# Substitutions in a minibinder against a bacterial NAD(P)-binding domain-containing protein

Target, a bacterial NAD(P)-binding domain-containing protein: MNDTIAVIGATRGTGLAAMRQLIDAGRPATAVVRSVEKARGLFGDKATLVYGDVTRPETLAQAIDPDWAGIVFTVDITGGIAGRGMFASREKIRAVMYGGLVNTVEACKQRGFKGRLVLLSTIGLSIPSTGMKILNWVKPGLRDHSIDKAEYLKKSGLDWTVVRAGILNDKPGGAHALTITGEDRPLEMRYQIARADLARVMLACVTDPAISKREFSVFWGEAGHDSDAELAAKLAALAG

Starting minibinder: SSHAKEIAPPEAVFAKDFAKHKAAYVKIVNKVNADGSLGDDEKDKKRDEALLGFLYNSDKADAVLDKGIRKVLGLN

Predicted starting complex, target first:
Amino acid sequence: MNDTIAVIGATRGTGLAAMRQLIDAGRPATAVVRSVEKARGLFGDKATLVYGDVTRPETLAQAIDPDWAGIVFTVDITGGIAGRGMFASREKIRAVMYGGLVNTVEACKQRGFKGRLVLLSTIGLSIPSTGMKILNWVKPGLRDHSIDKAEYLKKSGLDWTVVRAGILNDKPGGAHALTITGEDRPLEMRYQIARADLARVMLACVTDPAISKREFSVFWGEAGHDSDAELAAKLAALAG
Amino acid sequence: SSHAKEIAPPEAVFAKDFAKHKAAYVKIVNKVNADGSLGDDEKDKKRDEALLGFLYNSDKADAVLDKGIRKVLGLN
């Protein structure tokens, strides 16, 4: 295995934050993208850019390098949904979010990938809340697709980590200590996390042996900042 | 009766305000999507801010409000 981390979902949101952190740290990074030209505009020559569409399995089999240290999977369907109804159809959302994960897992197995797949999920899948109802309305079937994709990954035979993020915002990272727990939380505004903080956690999960085949929730705690050693200790506490 | 009003008004006020918050969210998202001057990153940021606003204003949910919320969202 090489030191490369691949990001699937690299051009937006948490995936973009992860790519920027890898680049800023001078770490080997590959962006798996639907448009290499658009990704060149974001990353220049500072990352490897590979074509891959999670809805087209053959493109993933060609994109995946079995020697990558890990994959950070942040694929989502963004809001800004076409015209009437404003939201992507349940079928389109399922094809991208769930189907995209399935196709990625199967391509990883076909290629002999031995690294870890770190999957972005959400808090609130097991606890009813108005926030989850809103998200399911915005992205029809979101709860079910999120449950199904995590279960598919867990049964795949790959090494994996599932990260249940609190409500995402775009505030600066590094201003909060993080709460990391095996327990779920309702999708409520008191459980937030900046995309930059989440990206840092997901990147740390790629090689940390303590969280192989673990699922956990992460969101902001008190004002402050976890050192790398403090973050590693919080992740290690999940194991026991 | 005044006792019945005291039991109902927070729920009724929330349900009406929830519909307003949904409509405000929809209006912002439509405007952002149609704005050709915004790049993809800026559109994502503005849609996210709109969603956070909707979540923030709706963060008073309890079991009594659930039926009204489901109706406004078109959920059964």
């Amino acid at each position: 295995m090489n030191d490369t981390i691949a990001v699937i979902g690299a051009t937006r949101g948490t995936g973009l934050a992860a790519m920027r952190q890898l680049i800023d740290a001078g770490r080997p990074a590959t962006a798996v993208v639907r448009s290499v030209e658009k990704a060149r505009g974001l990353f220049g020559d500072k990352a490897t850019l590979v074509y891959g569409d999670v809805t087209r399995p053959e493109t993933l089999a060609q994109a995946i390098d079995p020697d990558w240290a890990g994959i950070v999977f942040t694929v989502d369907i963004t809001g800004g949904i076409a015209g009437r109804g404003m939201f992507a159809s349940r079928e389109k959302i399922r094809a991208v979010m769930y189907g995209g994960l399935v196709n990625t897992v199967e391509a990883c197995k076909q290629r002999g990938f031995k690294g870890r797949l770190v999957l972005l999920s959400t808090i609130g899948l097991s606890i009813p809340s108005t926030g989850m109802k809103i998200l399911n309305w915005v992205k029809p079937g979101l709860r079910d697709h999120s449950i199904d994709k995590a279960e598919y990954l867990k049964k795949s035979g790959l090494d994996w980590t599932v990260v249940r993020a609190g409500i995402l915002n775009d505030k600066p990272g590094g201003a909060h200590a993080l709460t990391i727990t095996g327990e779920d939380r309702p999708l409520e505004m008191r459980y937030q996390i900046a995309r930059a903080d989440l990206a840092r956690v997901m990147l740390a999960c790629v090689t940390d042996p303590a969280i192989s085949k673990r699922e956990f929730s992460v969101f902001w705690g008190e004002a402050g900042h976890d050192s790398d050693a403090e973050l590693a200790a919080k992740l290690a506490a999940l194991a026991g | 009766s005044s006792h019945a009003k005291e039991i109902a008004p927070p729920e009724a006020v929330f349900a009406k305000d929830f519909a307003k918050h949904k409509a405000a969210y929809v209006k912002i998202v439509n405007k952002v999507n149609a704005d050709g001057s915004l790049g993809d990153d800026e559109k994502d940021k503005k849609r996210d801010e709109a969603l956070l606003g909707f979540l923030y204003n709706s963060d008073k949910a309890d079991a009594v409000l659930d039926k009204g919320i489901r109706k406004v969202l078109g959920l059964n």

All structures and changes in binding described here were computed, not measured.

## p.Phe18Ala and p.Asp40Glu

The starting design served as the first baseline. Its Phe18, in helix 2, lay against target Thr130 and Ile134, while Asp40, in helix 3, had no lasting contact. The mutant was predicted to bind far more weakly and could not be placed reliably. Losing the ring probably uncovered a nonpolar patch, although the two substitutions were not separated.

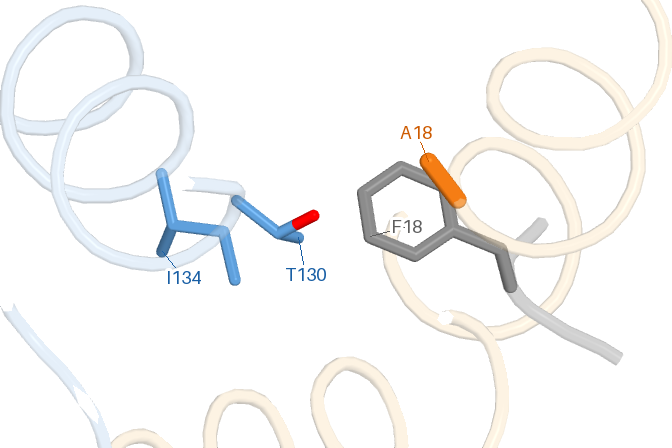
The p.Phe18Ala site with target Thr130 and Ile134, showing the old side chain in gray, the new in orange and target residues in blue. Dashes in these pictures mark polar contacts in a single prediction; only those that persist from model to model count as bonds in the text.

## p.Leu55Val

Binder Leu55, in helix 3, nestled among target Gly131, Ile134, Ile167 and Met189. This single substitution was predicted to diminish binding sharply, leaving the pose uncertain. Valine is also nonpolar, but it is shorter and less suited to helices, so it may have underfilled the site.

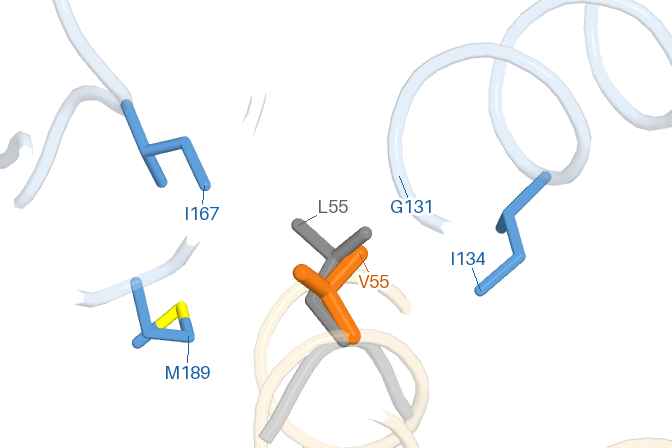
The p.Leu55Val site with target Gly131, Ile134, Ile167 and Met189.

## p.Asp40Gln

Binder Asp40, without a regular partner on the target, became a neutral amide. By the model, the mutant was much less likely to bind. Gln40 found no partner either, and binder Asp59 gained contact with target Glu188. These contacts did not explain the loss, though the missing negative charge may have mattered.

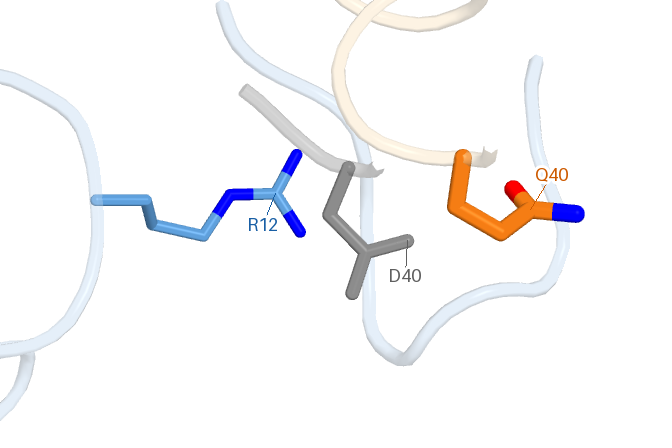
The p.Asp40Gln site with target Arg12.

## p.Lys22Glu, p.Val26Pro and p.Leu52Phe

Binder Lys22 and Val26, in helix 2, rested on target Trp137, and Leu52, in helix 3, met target Met189. Predicted binding was far weaker, with no dependable pose. Proline disrupts helices and was an obvious suspect, but the charge reversal or the bulkier ring could also have contributed.

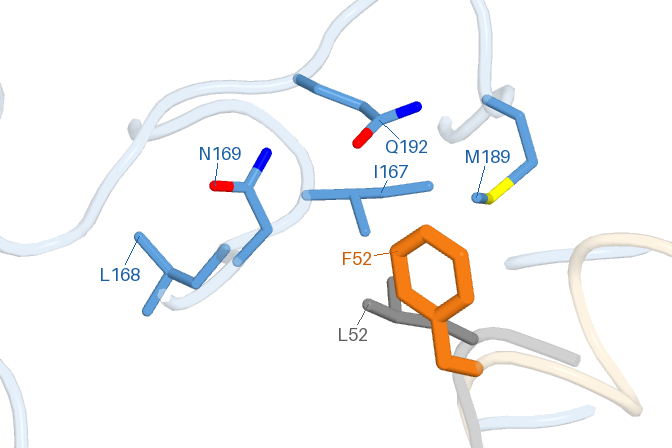
The p.Leu52Phe site with target Ile167, Leu168, Asn169 and Met189.

## p.Leu52Gln

Here the binder's Leu52, which leaned on target Met189, changed alone. The mutant was predicted to bind more tightly and became the baseline. Gln52 traded that contact for a hydrogen bond to the backbone of target Leu168. Its amide probably satisfied a polar group that leucine could not.

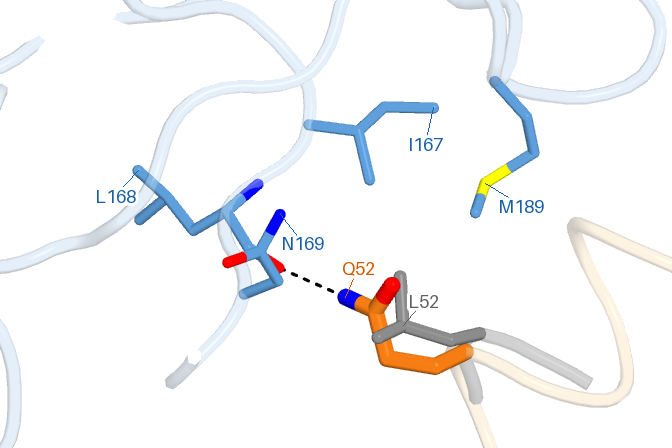
The p.Leu52Gln site with target Ile167, Leu168, Asn169 and Met189.

## p.His21Tyr and p.Tyr56His

Binder His21, in helix 2, made no consistent contact, and Tyr56, in helix 3, only grazed target Met189. Together the substitutions were predicted to boost binding, and both joined Gln52 in the baseline. Tyr21 stayed clear of the target and His56 still brushed Met189, so the contacts offered no explanation.

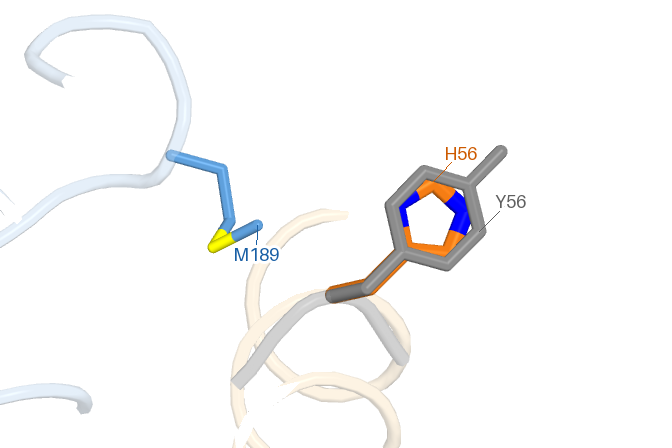
The p.Tyr56His site with target Met189.

## p.Phe14Met, p.Phe18Tyr and p.Leu51Phe

On the binder's helix 2, Phe14 skimmed target Thr130 and Phe18 covered Thr130 and Ile134, while Leu51, on helix 3, met target Leu135. The model rated the mutant far less likely to bind and could not settle its position. A new hydroxyl at 18 or a ring at 51 may have fitted these nonpolar contacts poorly.

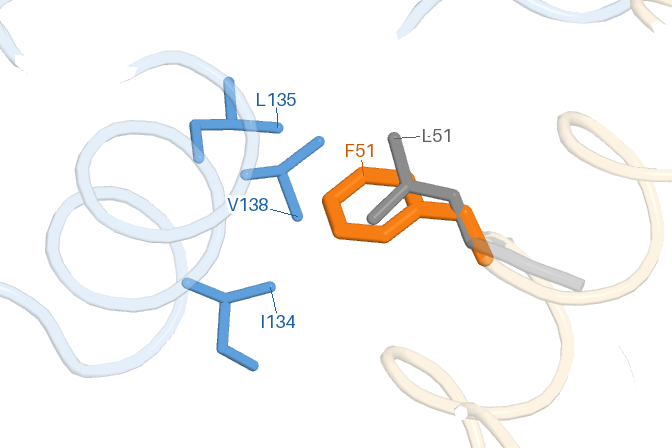
The p.Leu51Phe site, overlaid on the baseline pose, with target Ile134, Leu135 and Val138.

## p.Val26Tyr, p.Ser58Ile and p.Asp62Glu

In this baseline, binder Val26 touched target Met86 and Trp137. Along helix 3, Ser58 lightly contacted target Thr130 and Ile134, and Asp62 hydrogen-bonded to Thr130. The trio was predicted to diminish binding greatly, and no trustworthy complex emerged. Every replacement was larger, so crowding was plausible.

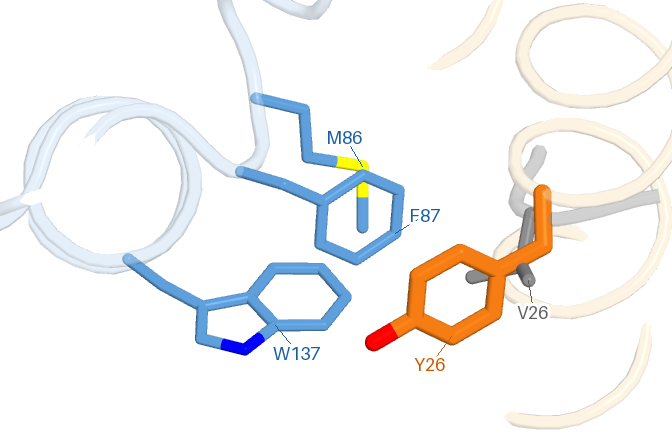
The p.Val26Tyr site with target Met86, Phe87 and Trp137.

## p.Phe14Gln, p.Arg47Ala and p.Leu51Gln

Binder Phe14 sat at the edge of target Thr130, Arg47 in helix 3 lay against target Gly79, and Leu51 against target Leu135. The mutant was predicted to bind much more weakly, in no well-defined orientation. Two nonpolar side chains had turned polar and a long one had been cut short, possibly eroding the packing.

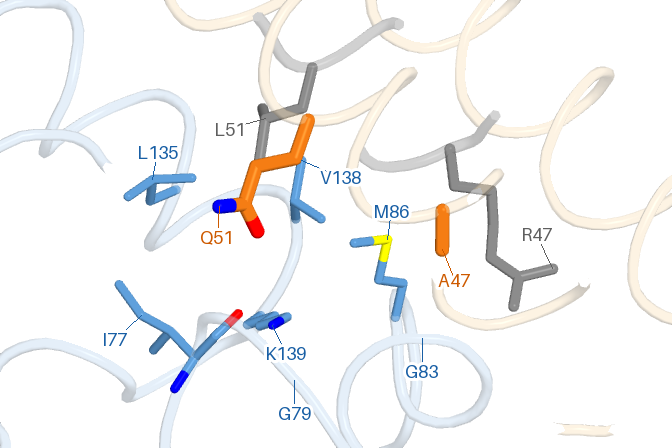
The p.Leu51Gln and p.Arg47Ala sites with target residues including Gly79 and Leu135.

## p.Lys22Met, p.Tyr25Asp and p.Asp41Glu

Binder Lys22 flanked target Trp137, and Tyr25, in the same helix, spanned target Met86, Trp137 and Val138. Asp41, in helix 3, formed a salt bridge with target Lys38. Binding became far less likely, by the model, and the pose was unresolved. Putting a small charged group in place of a broad ring on a hydrophobic surface seemed the likeliest cause.

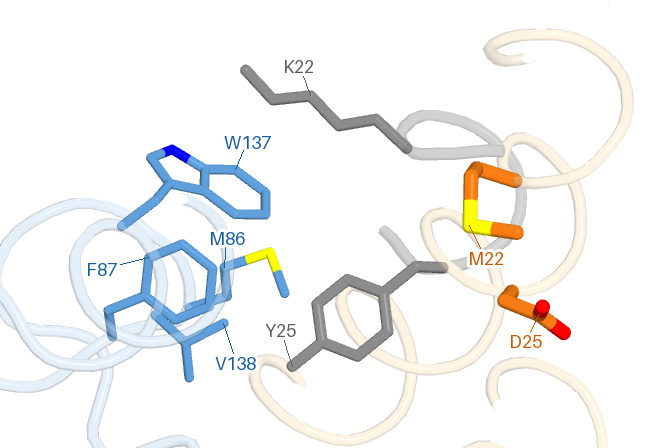
The p.Tyr25Asp and p.Lys22Met sites, overlaid on the baseline pose, with target Met86, Phe87, Trp137 and Val138.

## p.Asp44His and p.Ser58Asp

Binder Asp44, in helix 3, paired with target Arg12, and Ser58 just reached target Thr130 and Ile134. These substitutions were predicted to diminish binding severely, and the binder's placement became doubtful. Histidine could not supply the salt bridge's negative charge, and Asp58 may have brought charge too near Ile134.

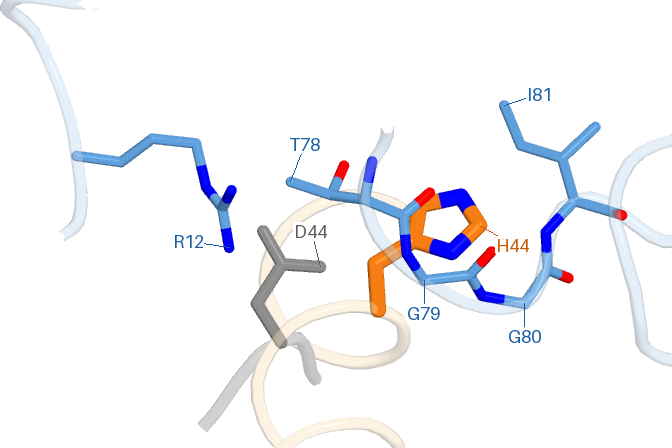
The p.Asp44His site, overlaid on the baseline pose, with target Arg12, Thr78 and Gly79.

## p.Phe14Met, p.Phe18Met and p.Asp59Thr

Binder Phe14 and Phe18 bordered target Thr130, with Phe18 also covering Ile134. Asp59, in helix 3, lay against target Met189 and hydrogen-bonded to its backbone. Much weaker binding was predicted. Met14 still skimmed Thr130, Met18 kept Thr130 but lost Ile134, and Thr59 merely brushed Glu188 and Met189. Binder Asp44 gained packing against target Arg12, apparently too little to offset the lost contacts and hydrogen bond.

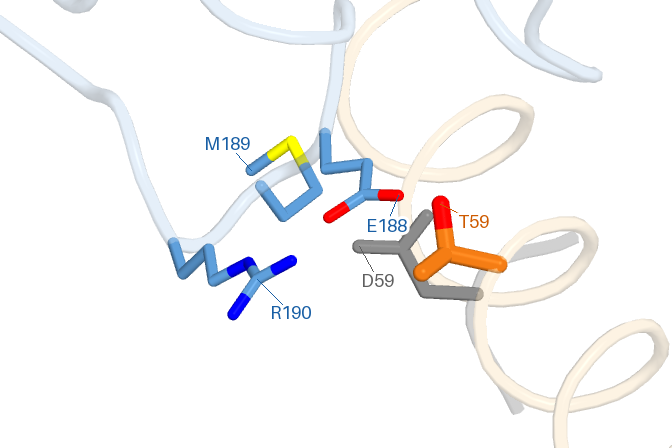
The p.Asp59Thr site with target Glu188, Met189 and Arg190.

## p.Phe18Gln, p.Val26Lys and p.Asp44Gln

Binder Phe18 covered target Thr130 and Ile134, Val26 met target Met86 and Trp137, and Asp44 was paired with target Arg12. This mutant was far less likely to bind, by the model, which found no convincing arrangement. It probably suffered from weakening two hydrophobic contacts and removing a salt bridge at once.

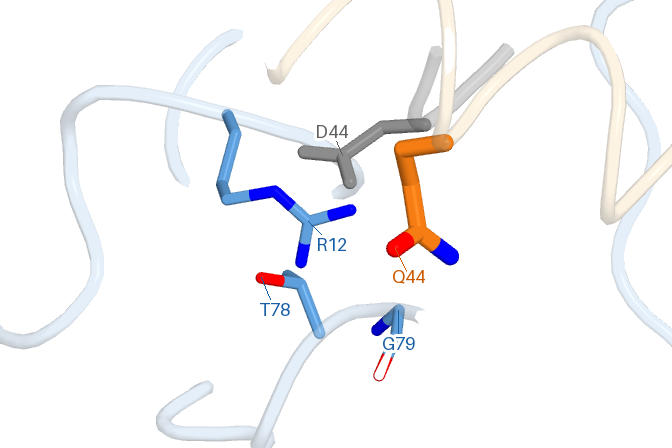
The p.Asp44Gln site, overlaid on the baseline pose, with target Arg12, Thr78 and Gly79.

## p.Asp44Tyr, p.Leu55Lys and p.Asp59Gly

Along the binder's helix 3, Asp44 engaged target Arg12, Leu55 filled the site around target Ile134 and Met189, and Asp59 bonded to the Met189 backbone. Predicted binding fell steeply, and the pose was unreliable. Lysine would bring charge into a nonpolar site, while the other substitutions would each remove a polar anchor.

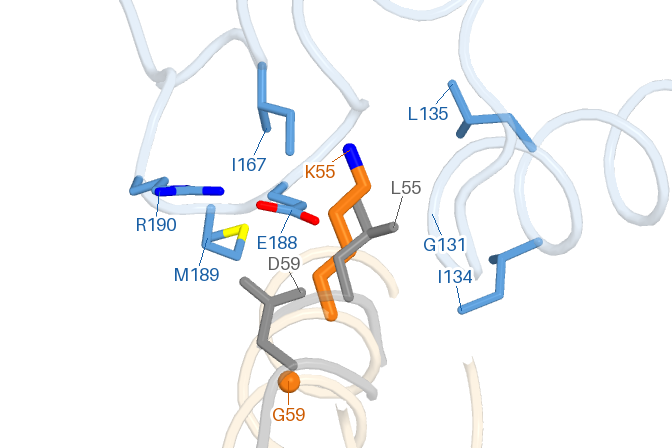
The p.Leu55Lys and p.Asp59Gly sites, overlaid on the baseline pose, with target residues including Ile134, Ile167 and Met189.

## p.Phe14Trp and p.Leu51Asn

Binder Phe14 had only a glancing contact with target Thr130, whereas Leu51 rested on target Leu135. The mutant was predicted to bind far more weakly and lacked a credible pose. Short, polar asparagine was probably a poor partner for Leu135, though the larger ring at 14 could not be excluded.

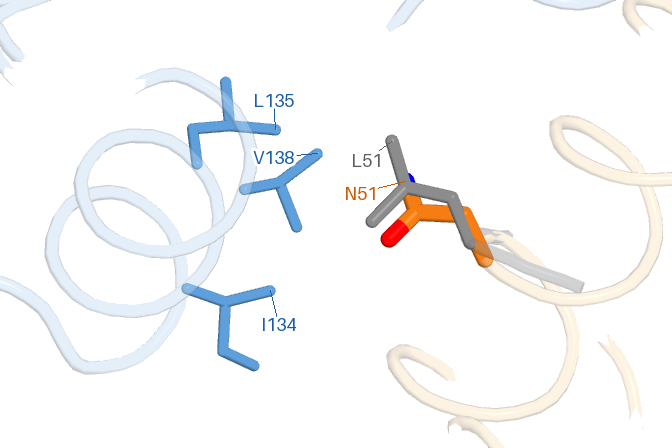
The p.Leu51Asn site, overlaid on the baseline pose, with target Ile134, Leu135 and Val138.

## p.Lys22Tyr and p.Leu51Tyr

Tyrosines replaced binder Lys22, beside target Trp137, and Leu51, beside target Leu135. The pair was predicted to diminish binding greatly, leaving the geometry unclear. Position 51 had now fared badly with both aromatic and polar residues, suggesting a need for leucine's size and greasiness, although it had never changed alone.

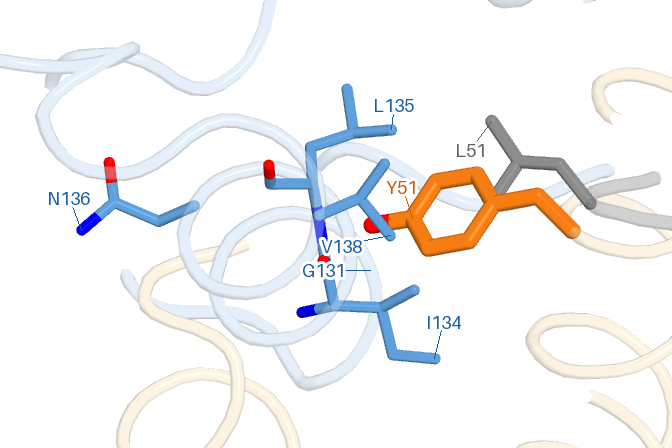
The p.Leu51Tyr site, overlaid on the baseline pose, with target Ile134, Leu135 and Val138.

## p.Asp48Glu, p.Gln52Ile and p.Ser58Ala

Binder Asp48, in helix 3, formed a salt bridge with target Arg195 while lying near the like-charged target Asp170. Gln52 bonded to the backbone of target Leu168, and Ser58 grazed target Thr130 and Ile134. The mutant was predicted to bind more tightly, and all three substitutions entered the baseline.

Glu48 kept both charged neighbors. Ile52 gave up the hydrogen bond to lie against target Met189, Ala58 settled onto Thr130, and binder Val26 lost touch with target Met86. Closer packing and alanine's preference for helices may have helped, but no substitution could be credited individually.

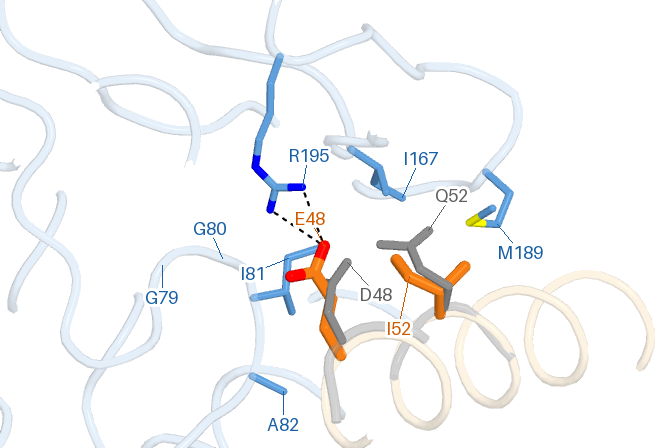
The p.Asp48Glu and p.Gln52Ile sites with target residues including Ile167, Met189 and Arg195.

## p.Val26Ile and p.Asp40Glu

Binder Val26 touched target Trp137, and Asp40 by now lay against target Arg84 in a salt bridge. Predicted binding was essentially unchanged, so the baseline stood. Ile26 kept the Trp137 contact, while Glu40 only brushed Arg84. This tolerance pointed to p.Phe18Ala as the likelier cause of the first mutant's loss, although the backgrounds differed.

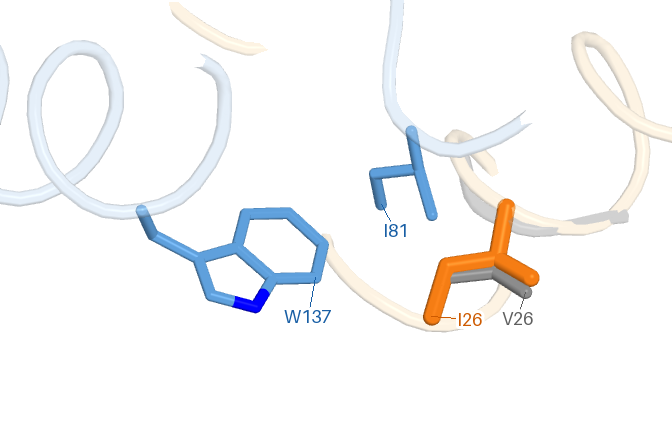
The p.Val26Ile site with target Ile81 and Trp137.

## The final design

The best design carried p.His21Tyr, p.Asp48Glu, p.Leu52Ile, p.Tyr56His and p.Ser58Ala. It was predicted to bind far more tightly than the starting design, with a confidently modelled interface.

Final sequence: SSHAKEIAPPEAVFAKDFAKYKAAYVKIVNKVNADGSLGDDEKDKKREEALIGFLHNADKADAVLDKGIRKVLGLN

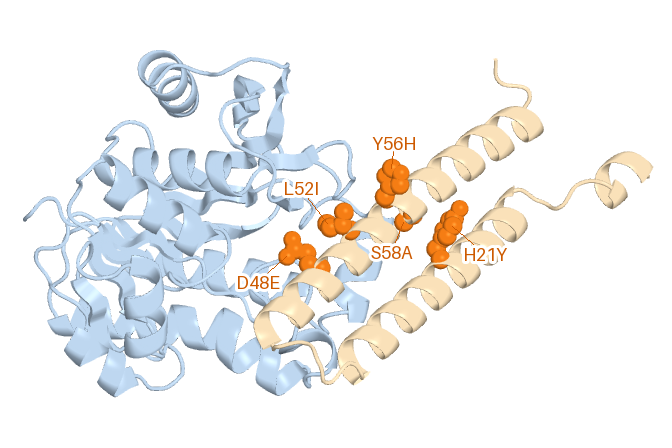
The final complex, with the target pale blue, the binder pale orange and side chains that differ from the start as orange spheres.

## What the target wants from a binder

The predictions favored a hydrophobic core against the target helix running from Thr130 to Val138. Binder Phe18, Tyr25 and Phe54 supplied rings, Leu51 and Leu55 supplied aliphatic packing, and Ala58 fitted against Thr130. Lys22 and a valine or isoleucine at 26 flanked target Trp137, while Val29 and Asn33 reached target Phe87. Position 52 accommodated either glutamine bonding to the target backbone or isoleucine against Met189.

Around this core, the model favored acidic binder residues: Asp40, Asp41, Asp44 and Glu48 faced target Arg84, Lys38, Arg12 and Arg195, respectively. Binder Asp59 and Asp62 added hydrogen bonds to the target's Met189 backbone and Thr130.

The clearest things to avoid, each tested alone, were shortening binder Leu55 to valine and replacing Asp40 with glutamine. Combined substitutions also argued, less directly, against replacing Phe18, Tyr25 or Leu51, losing the acids at 44 and 59, enlarging residue 58, or putting proline in helix 2.